# A nanobody against a Saccharopolyspora GAF domain

A phenylalanine, the only aromatic residue of the site, sits in a leucine-rich helical stretch of the target, a GAF domain-containing protein from Saccharopolyspora. The binder is a nanobody, numbered sequentially along its chain. Structures and outcomes alike come from computation, with no assay behind them.

Target sequence: MAAVVDCSALLRAAAPEAASAGVVVVTGGEPDLRCCTDRRARQLDLVQFLLGSGPCVEAARGCTARANTTEIRTHWPDFALCARTLHVHSFLCAPLLLDDEVVATLDLYGDRSYAFDRIDEHRMAGLAGAATAALRRGAAPLAPPRRRRTLR

Starting binder: QVQLVETGGGLVQAGGSLRLSCAASGNVDSDTTMGWYRQAPGKQRELVAAIRNTDGIFYADSVQGRFTISRDNAKNAVYLQMNSLTPEDTAVYFCNARLHNGRIFAPKYGYWGQGTQVTVSS

Structure prediction before any mutation:
């Protein structure tokens, strides 16, 4: 078997601005926390999907979400209650695409406000591409998204 | 509408255990996220544990390994088994339900119980 690249190590090398980072596969009916640099990233990724609230949820819908503490309190007040106790002050979450479908999210969490101001769209596309490539090399293949969610 | 009733709070010595129960009235389904929050005097409310299904369970770091959340969909109930309690666990514990209305990633509503007091003496 070819050597499997550790997604956690890749995230730390590619995005040193992030105190914590994660990748969540969203193609099944449940989020799959595929890669986390630490327990804080795992907790942040999990809680957003459990609450249905947060920048990672917006990324799962296909929208890059960039926020600091003030925006989190305004846009995702339930998530803000959780993020405070985990000492996270900035957020950058982006969709990972395969064949124009969201298959995962890349989630970056910062210890300070504005930690991700130097990550422009070009660098973000590079990070997303690297994370997608690492997922393809992993042991578990990506599945296409299920049919669109019913509106209610 | 969903109504939530917590039971099982009380006074316990440090090192002891309590089991909290939360019964929901109304229609909650397997897609509903059920959770326990707590609020100590003078502090902000915090999420303690949440459950959607057997693979979707969250614990705050301060309770990981000591508390266990579980649910019984047939009874519309969620439970919090609290072991190895310390005085820092003293708080009012609130049950919460978040309905997803068939959407995993975009819930619309949350419902709260009245809370149950847990007091852990030294």
């Amino acid at each position: 078997m070819a050597a499997v690249v550790d997604c956690s190590a890749l995230l730390r090398a590619a995005a040193p601005e992030a105190a914590s980072a994660g990748v969540v596969v969203v193609t099944g009916g449940e989020p799959d926390l595929r890669c986390c640099t630490d327990r804080r990233a795992r907790q942040l990724d999990l809680v957003q999907f459990l609450l249905g609230s947060g920048p990672c949820v917006e990324a799962a819908r296909g929208c890059t979400a960039r926020a600091n503490t003030t925006e989190i309190r305004t846009h995702w007040p339930d998530f803000a209650l959780c993020a405070r106790t985990l000492h996270v002050h900035s957020f950058l979450c982006a969709p990972l695409l395969l064949d124009d479908e969201v298959v995962a999210t890349l989630d970056l969490y910062g210890d300070r406000s504005y930690a991700f101001d130097r990550i422009d769209e070009h660098r973000m596309a590079g990070l997303a591409g690297a994370a997608t490539a690492a997922l393809r090399r992993g042991a578990a293949p990506l599945a296409p998204p299920r049919r669109r969610r019913t509106l209610r | 509408q969903v109504q939530l009733v917590e039971t099982g709070g009380g006074l316990v010595q440090a090192g002891g255990s309590l089991r909290l129960s939360c019964a929901a009235s109304g229609n909650v389904d397997s897609d509903t996220t059920m959770g326990w929050y707590r609020q100590a005097p003078g502090k902000q409310r915090e999420l303690v544990a949440a459950i959607r299904n057997t693979d979707g369970i969250f614990y705050a770091d301060s309770v990981q390994g000591r508390f266990t959340i579980s649910r019984d969909n047939a009874k519309n109930a969620v439970y919090l088994q609290m072991n190895s309690l310390t005085p820092e666990d003293t708080a009012v514990y609130f049950c919460n339900a978040r309905l997803h209305n068939g959407r995993i990633f975009a819930p619309k509503y949350g419902y709260w119980g009245q809370g149950t007091q847990v007091t852990v003496s030294s």

At the outset, binder F105 in CDR3 rests on that phenylalanine, target F49. Binder T33 meets target L50, and binder F58 lies against target Q43 and V47. Salt bridges join binder D61 to target R39 and binder R98 to target D78. Each step edits the binder and is compared with the baseline, the best design so far.

## The CDR loops around target F49 and L50

Step 1 changes I to L at position 57 in CDR2 and A to I at 106 in CDR3. The mutant should bind less avidly than the baseline. Binder I57 only grazes target L46, and A106 grazes target G52 and R61. The variant has no reliable pose, so contacts cannot explain the loss.

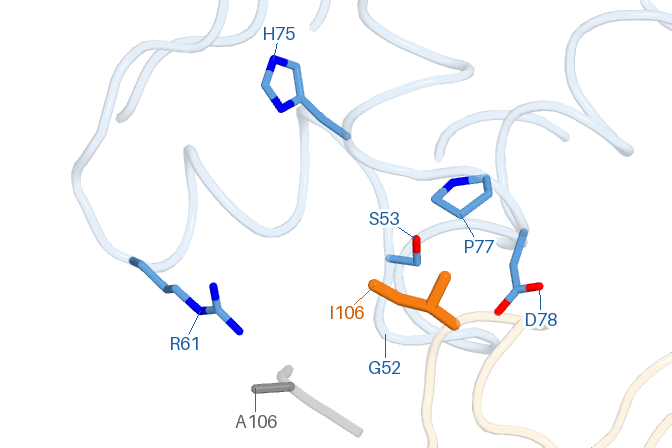
A to I at 106, overlaid on the baseline pose near target G52 and R61, with the old side chain gray, the new one orange and target residues blue. Here and below, any dashes link polar atoms that lie close in one sampled model; the text counts only contacts that most of the models share.

Step 2, N to T at position 53, I to W at 57 and F to M at 105, is predicted to reduce affinity. No placement is convincing. Losing the ring that rests on target F49 is a plausible cause, though the CDR2 edits may also contribute.

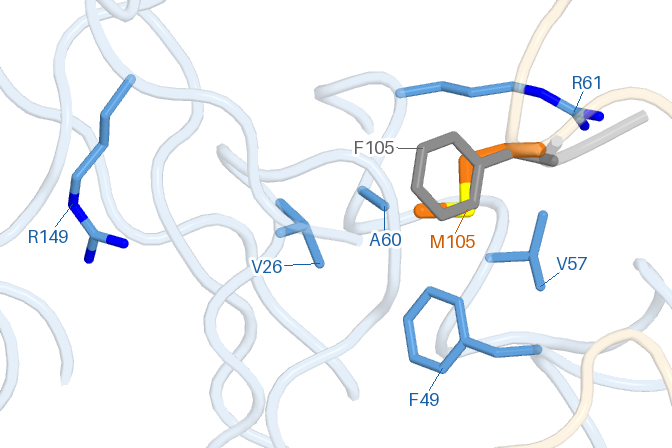
F to M at 105, with target V26, F49 and R61.

In step 3, N to W at position 101 and R to W at 103 decrease the modelled affinity. Neither original CDR3 residue holds a steady target contact, and adding large rings leaves the pose uncertain.

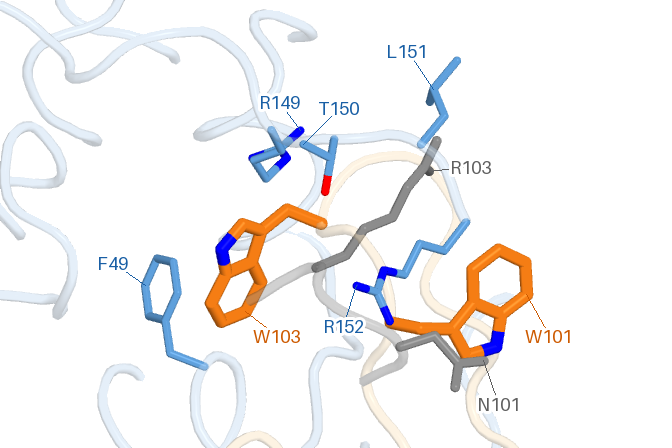
The tryptophan edits at 101 and 103, overlaid on the baseline pose with target F49 and R149 to R152.

Step 4 changes H to L at position 100 in CDR3, and the variant is predicted to bind far more strongly. The histidine brushes target F49 and L50, while leucine also reaches L51 and G52, still lightly. Binder I104 gains a backbone hydrogen bond to target R61, and F105 gains packing on target E30. A nonpolar side chain probably suits this greasy patch and helps settle the loop. This variant becomes the baseline.

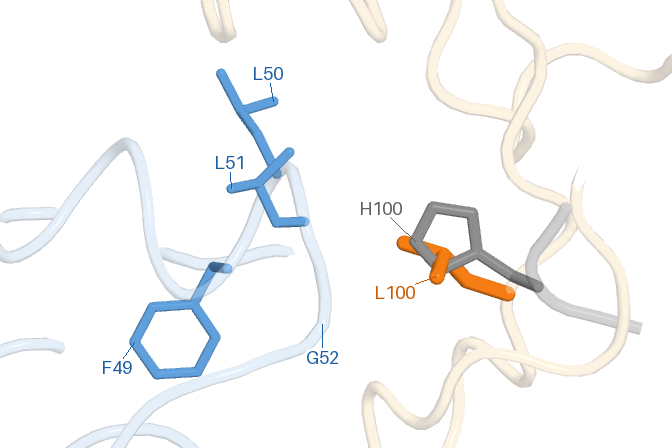
H to L at 100, with target F49, L50, L51 and G52.

Step 5 combines T to L at position 33, Y to H at 59 and A to Y at 106. This mutant should bind far less avidly, and it cannot be placed with confidence. In the baseline, binder T33 in CDR1 packs on target L50 and hydrogen-bonds to its backbone, a bond that leucine's side chain cannot make. Binder Y59 bonds to target Q43 through the backbone, so that edit is harder to interpret.

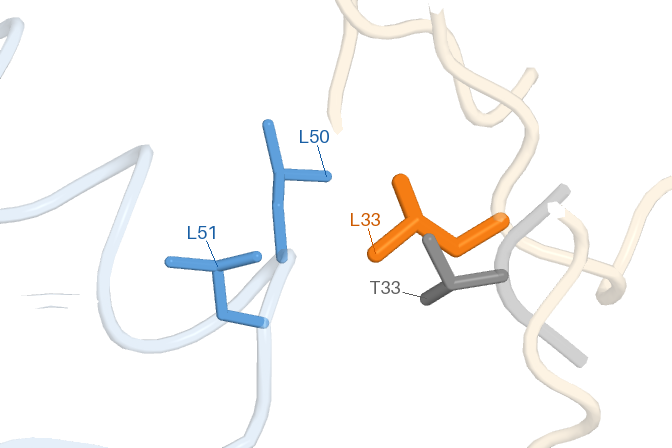
T to L at 33, with target L50 and L51.

Step 6, F to N at position 58, R to K at 98 and I to M at 104, is predicted to reduce affinity sharply. No dependable pose emerges. Asparagine removes the ring lying on target Q43 and V47, and lysine keeps the charge but may not reproduce arginine's fit to target L51 and D78.

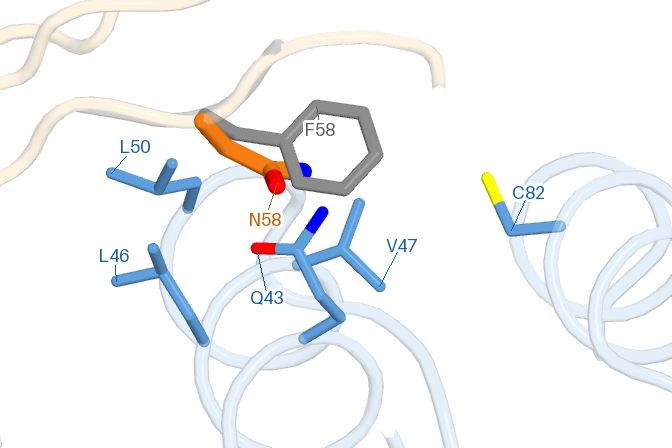
F to N at 58, overlaid on the baseline pose with target Q43, L46 and V47.

In step 7, F to Y at position 105 barely alters the computed affinity. Tyrosine keeps the packing on target P31 and F49 but gives up V26, G29, E30 and the backbone bond to R61. The retained packing may be what matters most. The baseline stays.

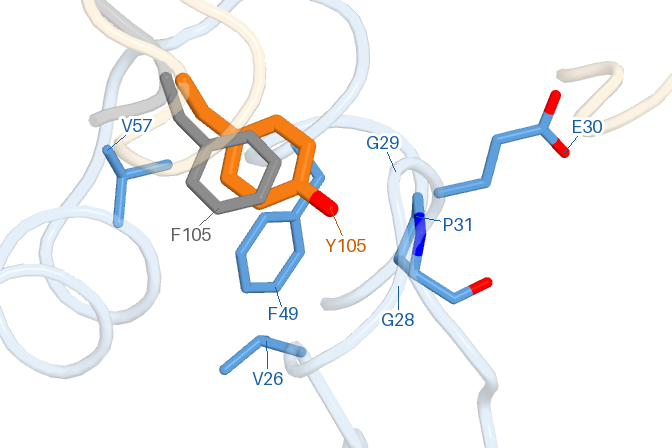
F to Y at 105, with target V26, P31 and F49.

Step 8 changes R to Y at position 52 in CDR2, and the variant is expected to bind far less strongly. The arginine only skims target G29, E30, F49 and L50, yet without it the pose is unresolved. Its charge near E30 or its flexibility may matter, but such light contacts do not establish why.

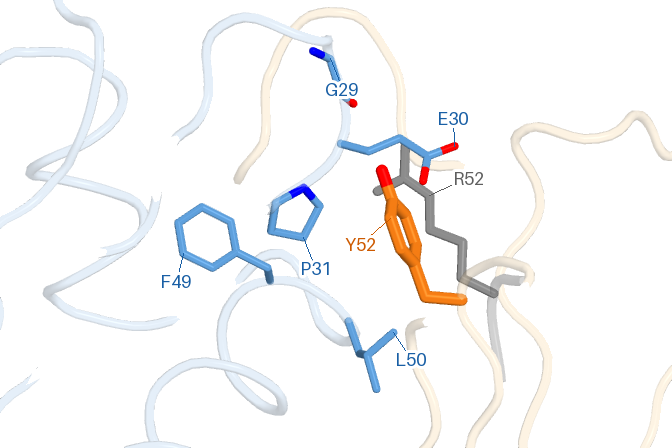
R to Y at 52, overlaid on the baseline pose with target E30, F49 and L50.

## The Q43 helix and the E30 loop of the target

Step 9 pairs F to Y at position 58 with P to V at 107. The mutant should bind more avidly. Binder Y58 still packs on target Q43 and V47, and V107 takes over proline's contact with target G52. Unchanged partners leave the gain unexplained, and both edits enter the baseline.

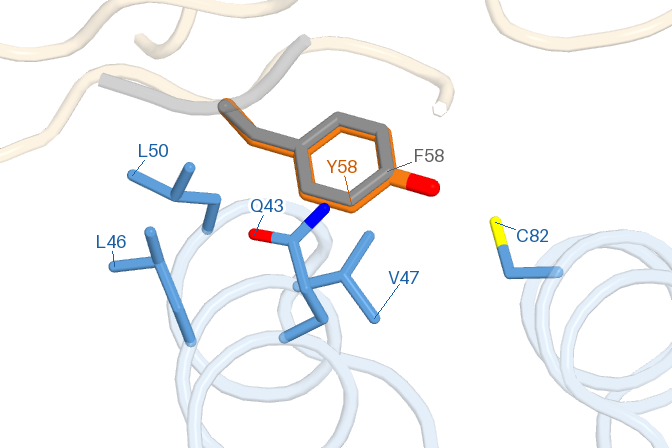
F to Y at 58, with target Q43, L46 and V47.

Step 10, I to P at position 57, is predicted to roughly preserve affinity. Proline keeps a faint contact with target L46 and drops the one with L50, while binder Y58 gains packing on L46. Position 57 seems peripheral, and the edit is not kept.

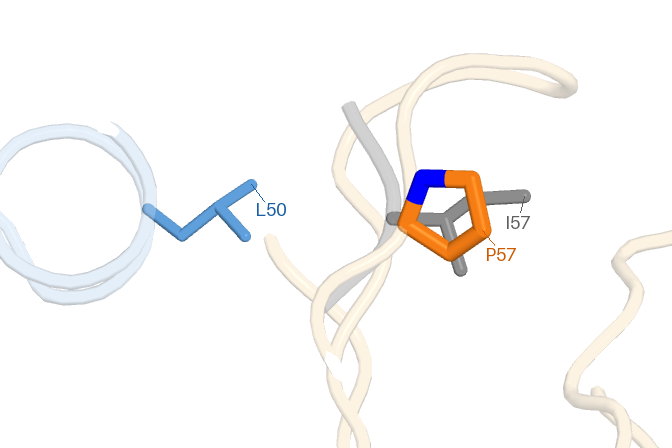
I to P at 57, with target L50.

In step 11, F to Y at position 105, now on the updated baseline, leaves modelled affinity about the same. Tyrosine holds target P31, F49 and the backbone bond to R61, trading V26 for V57 and A60. The hydroxyl appears to be tolerated without benefit, so F105 remains.

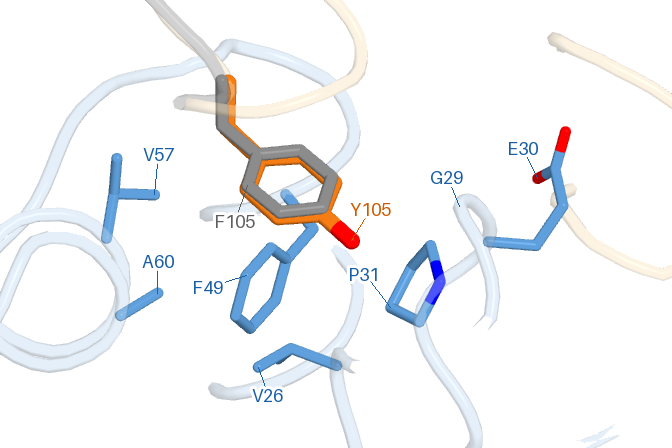
F to Y at 105, with target P31, F49, V57 and A60.

Step 12 changes G to M at position 56, N to D at 101 and A to Q at 106, and the variant is predicted to bind more strongly. Where glycine hardly reaches target L50, the long, flexible methionine packs on E30, P31, L46 and L50. Binder Q106 now packs on target R61, while D101, like the asparagine, has no steady partner. The added packing is the likely source, though no edit is tested alone. All three join the baseline.

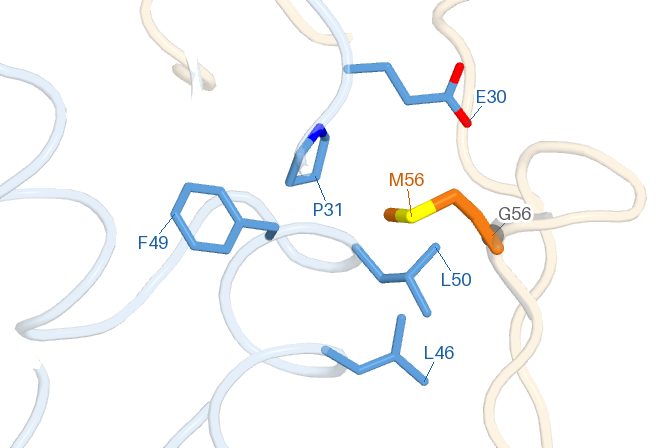
G to M at 56, with target E30, P31, L46 and L50.

## Around target R61

Step 13 combines N to S at position 53 with I to T at 104. The mutant should bind much as the baseline does. Serine keeps asparagine's hydrogen bond to target E30, and threonine swaps a backbone bond to target R61 for packing. Binder Q106 gains a hydrogen bond to R61, and binder R52 one to the backbone of target G29. Neither edit is kept.

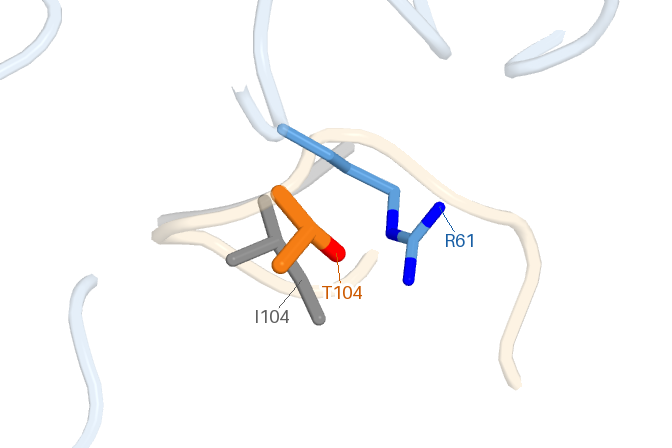
I to T at 104, with target R61.

Step 14, I to T at position 104 alone, is also predicted to leave affinity about level. The same exchange occurs at target R61, with binder Q106 again supplying a hydrogen bond that may offset the lost one. The baseline keeps I104.

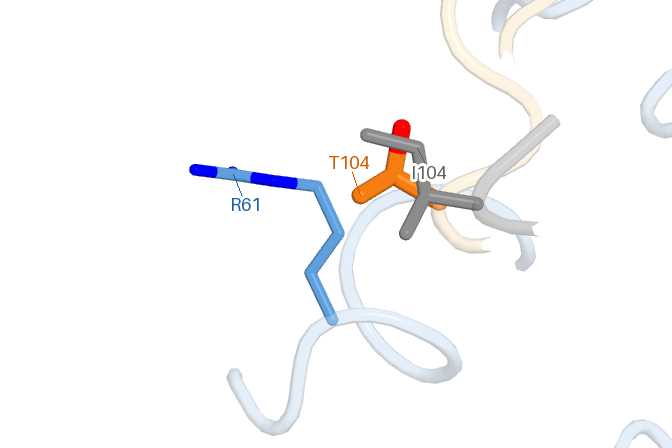
I to T at 104 as a single edit, beside target R61.

## The nonpolar face around target L46 and L50

In step 15, Y to T at position 58 and F to W at 105 decrease predicted affinity. Threonine packs on target V47 and L50 but loses Q43 and L46. Tryptophan keeps target F49 and P31, gaining E30 while losing V26 and A60. Binder M56 also leaves target E30, and V107 leaves target G52. Either size change could be responsible.

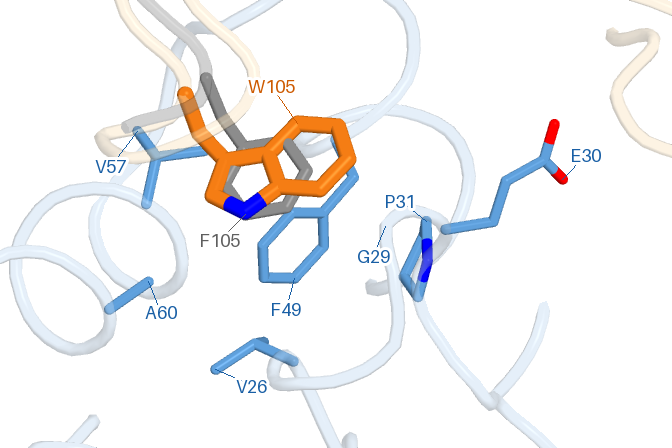
F to W at 105, with target E30, P31 and F49.

Step 16 changes T to F at position 33, I to V at 57 and L to V at 100, and the variant is expected to bind far less strongly. Binder F33 packs on target L46 and L50 but lacks threonine's hydrogen bond. The shorter V100 no longer reaches target L51, and V57 stays marginal. Binder N53 and M56 lose target E30, and framework L47 loses target L51. New polar contacts, including a salt bridge from binder R52 to E30, apparently do not compensate.

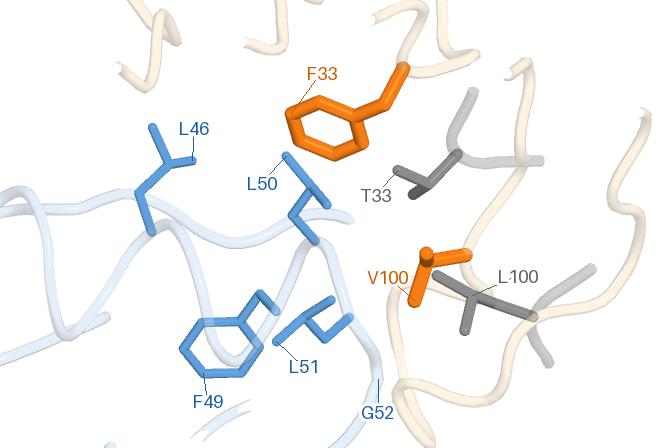
L to V at 100 and T to F at 33, with target L46, F49, L50 and L51.

Step 17 makes Y to E at position 58, Y to R at 59 and R to P at 103. The mutant should bind far less avidly, and its placement is uncertain. Proline removes a positive charge near target R146, but glutamate puts a charge where a ring covers target L46 and V47, which is probably costly.

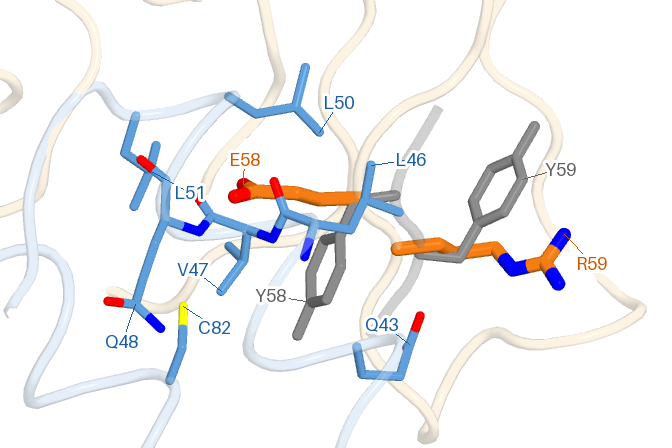
Y to E at 58 and Y to R at 59, overlaid on the baseline pose with target Q43, L46 and V47.

Step 18, D to Q at position 55, Y to A at 58 and G to K at 102, is predicted to reduce affinity greatly. Alanine merely grazes target V47 and L50, and Q55 loses aspartate's slight contact with target E30. Binder K102 and R52 gain salt bridges to E30, while M56 loses its packing there and binder L47 leaves target L51. The new charge pairs seem unable to replace the lost packing.

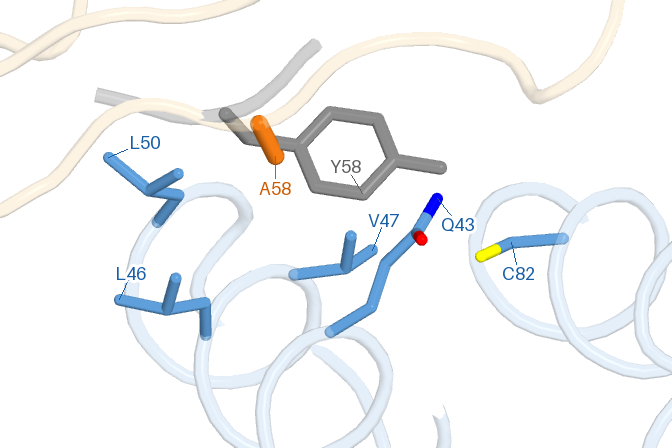
Y to A at 58, with target Q43, L46, V47 and L50.

## What the target favors

The best design is the baseline from step 12, carrying M56, Y58, L100, D101, Q106 and V107. Its modelled interface is confident, and it is predicted to bind far more strongly than the starting nanobody.

Final binder: QVQLVETGGGLVQAGGSLRLSCAASGNVDSDTTMGWYRQAPGKQRELVAAIRNTDMIYYADSVQGRFTISRDNAKNAVYLQMNSLTPEDTAVYFCNARLLDGRIFQVKYGYWGQGTQVTVSS

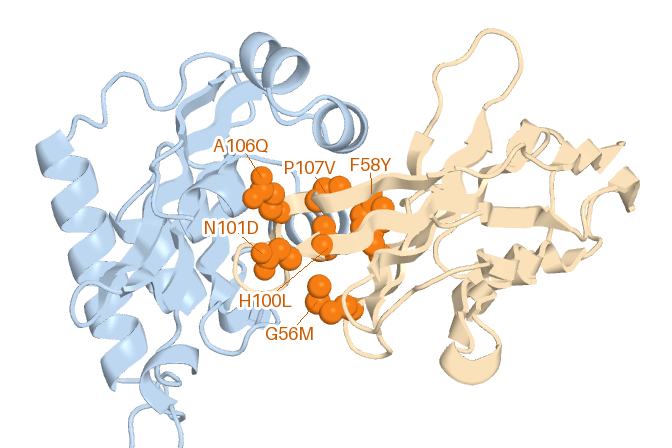
The final complex, with the target pale blue, the binder pale orange and side chains that differ from the start as orange spheres.

The predictions favor nonpolar cover for the target's L46 to L51 stretch. Leucine at binder position 100 has the clearest support, while methionine at 56 comes from a combined edit. They also favor an aromatic ring at binder 58 over target Q43 and V47, and F or Y at binder 105 against target P31 and F49.

Around that core, the favored designs keep binder R52, the T33 hydrogen bond to the backbone of target L50, and the salt bridges from binder R98 to target D78 and binder D61 to target R39. Binder positions 57 and 104 tolerate some change. The models argue against tyrosine at 52 and, from combined edits only, against larger nonpolar residues at 33, small or charged residues at 58, and trading packing for salt bridges to target E30.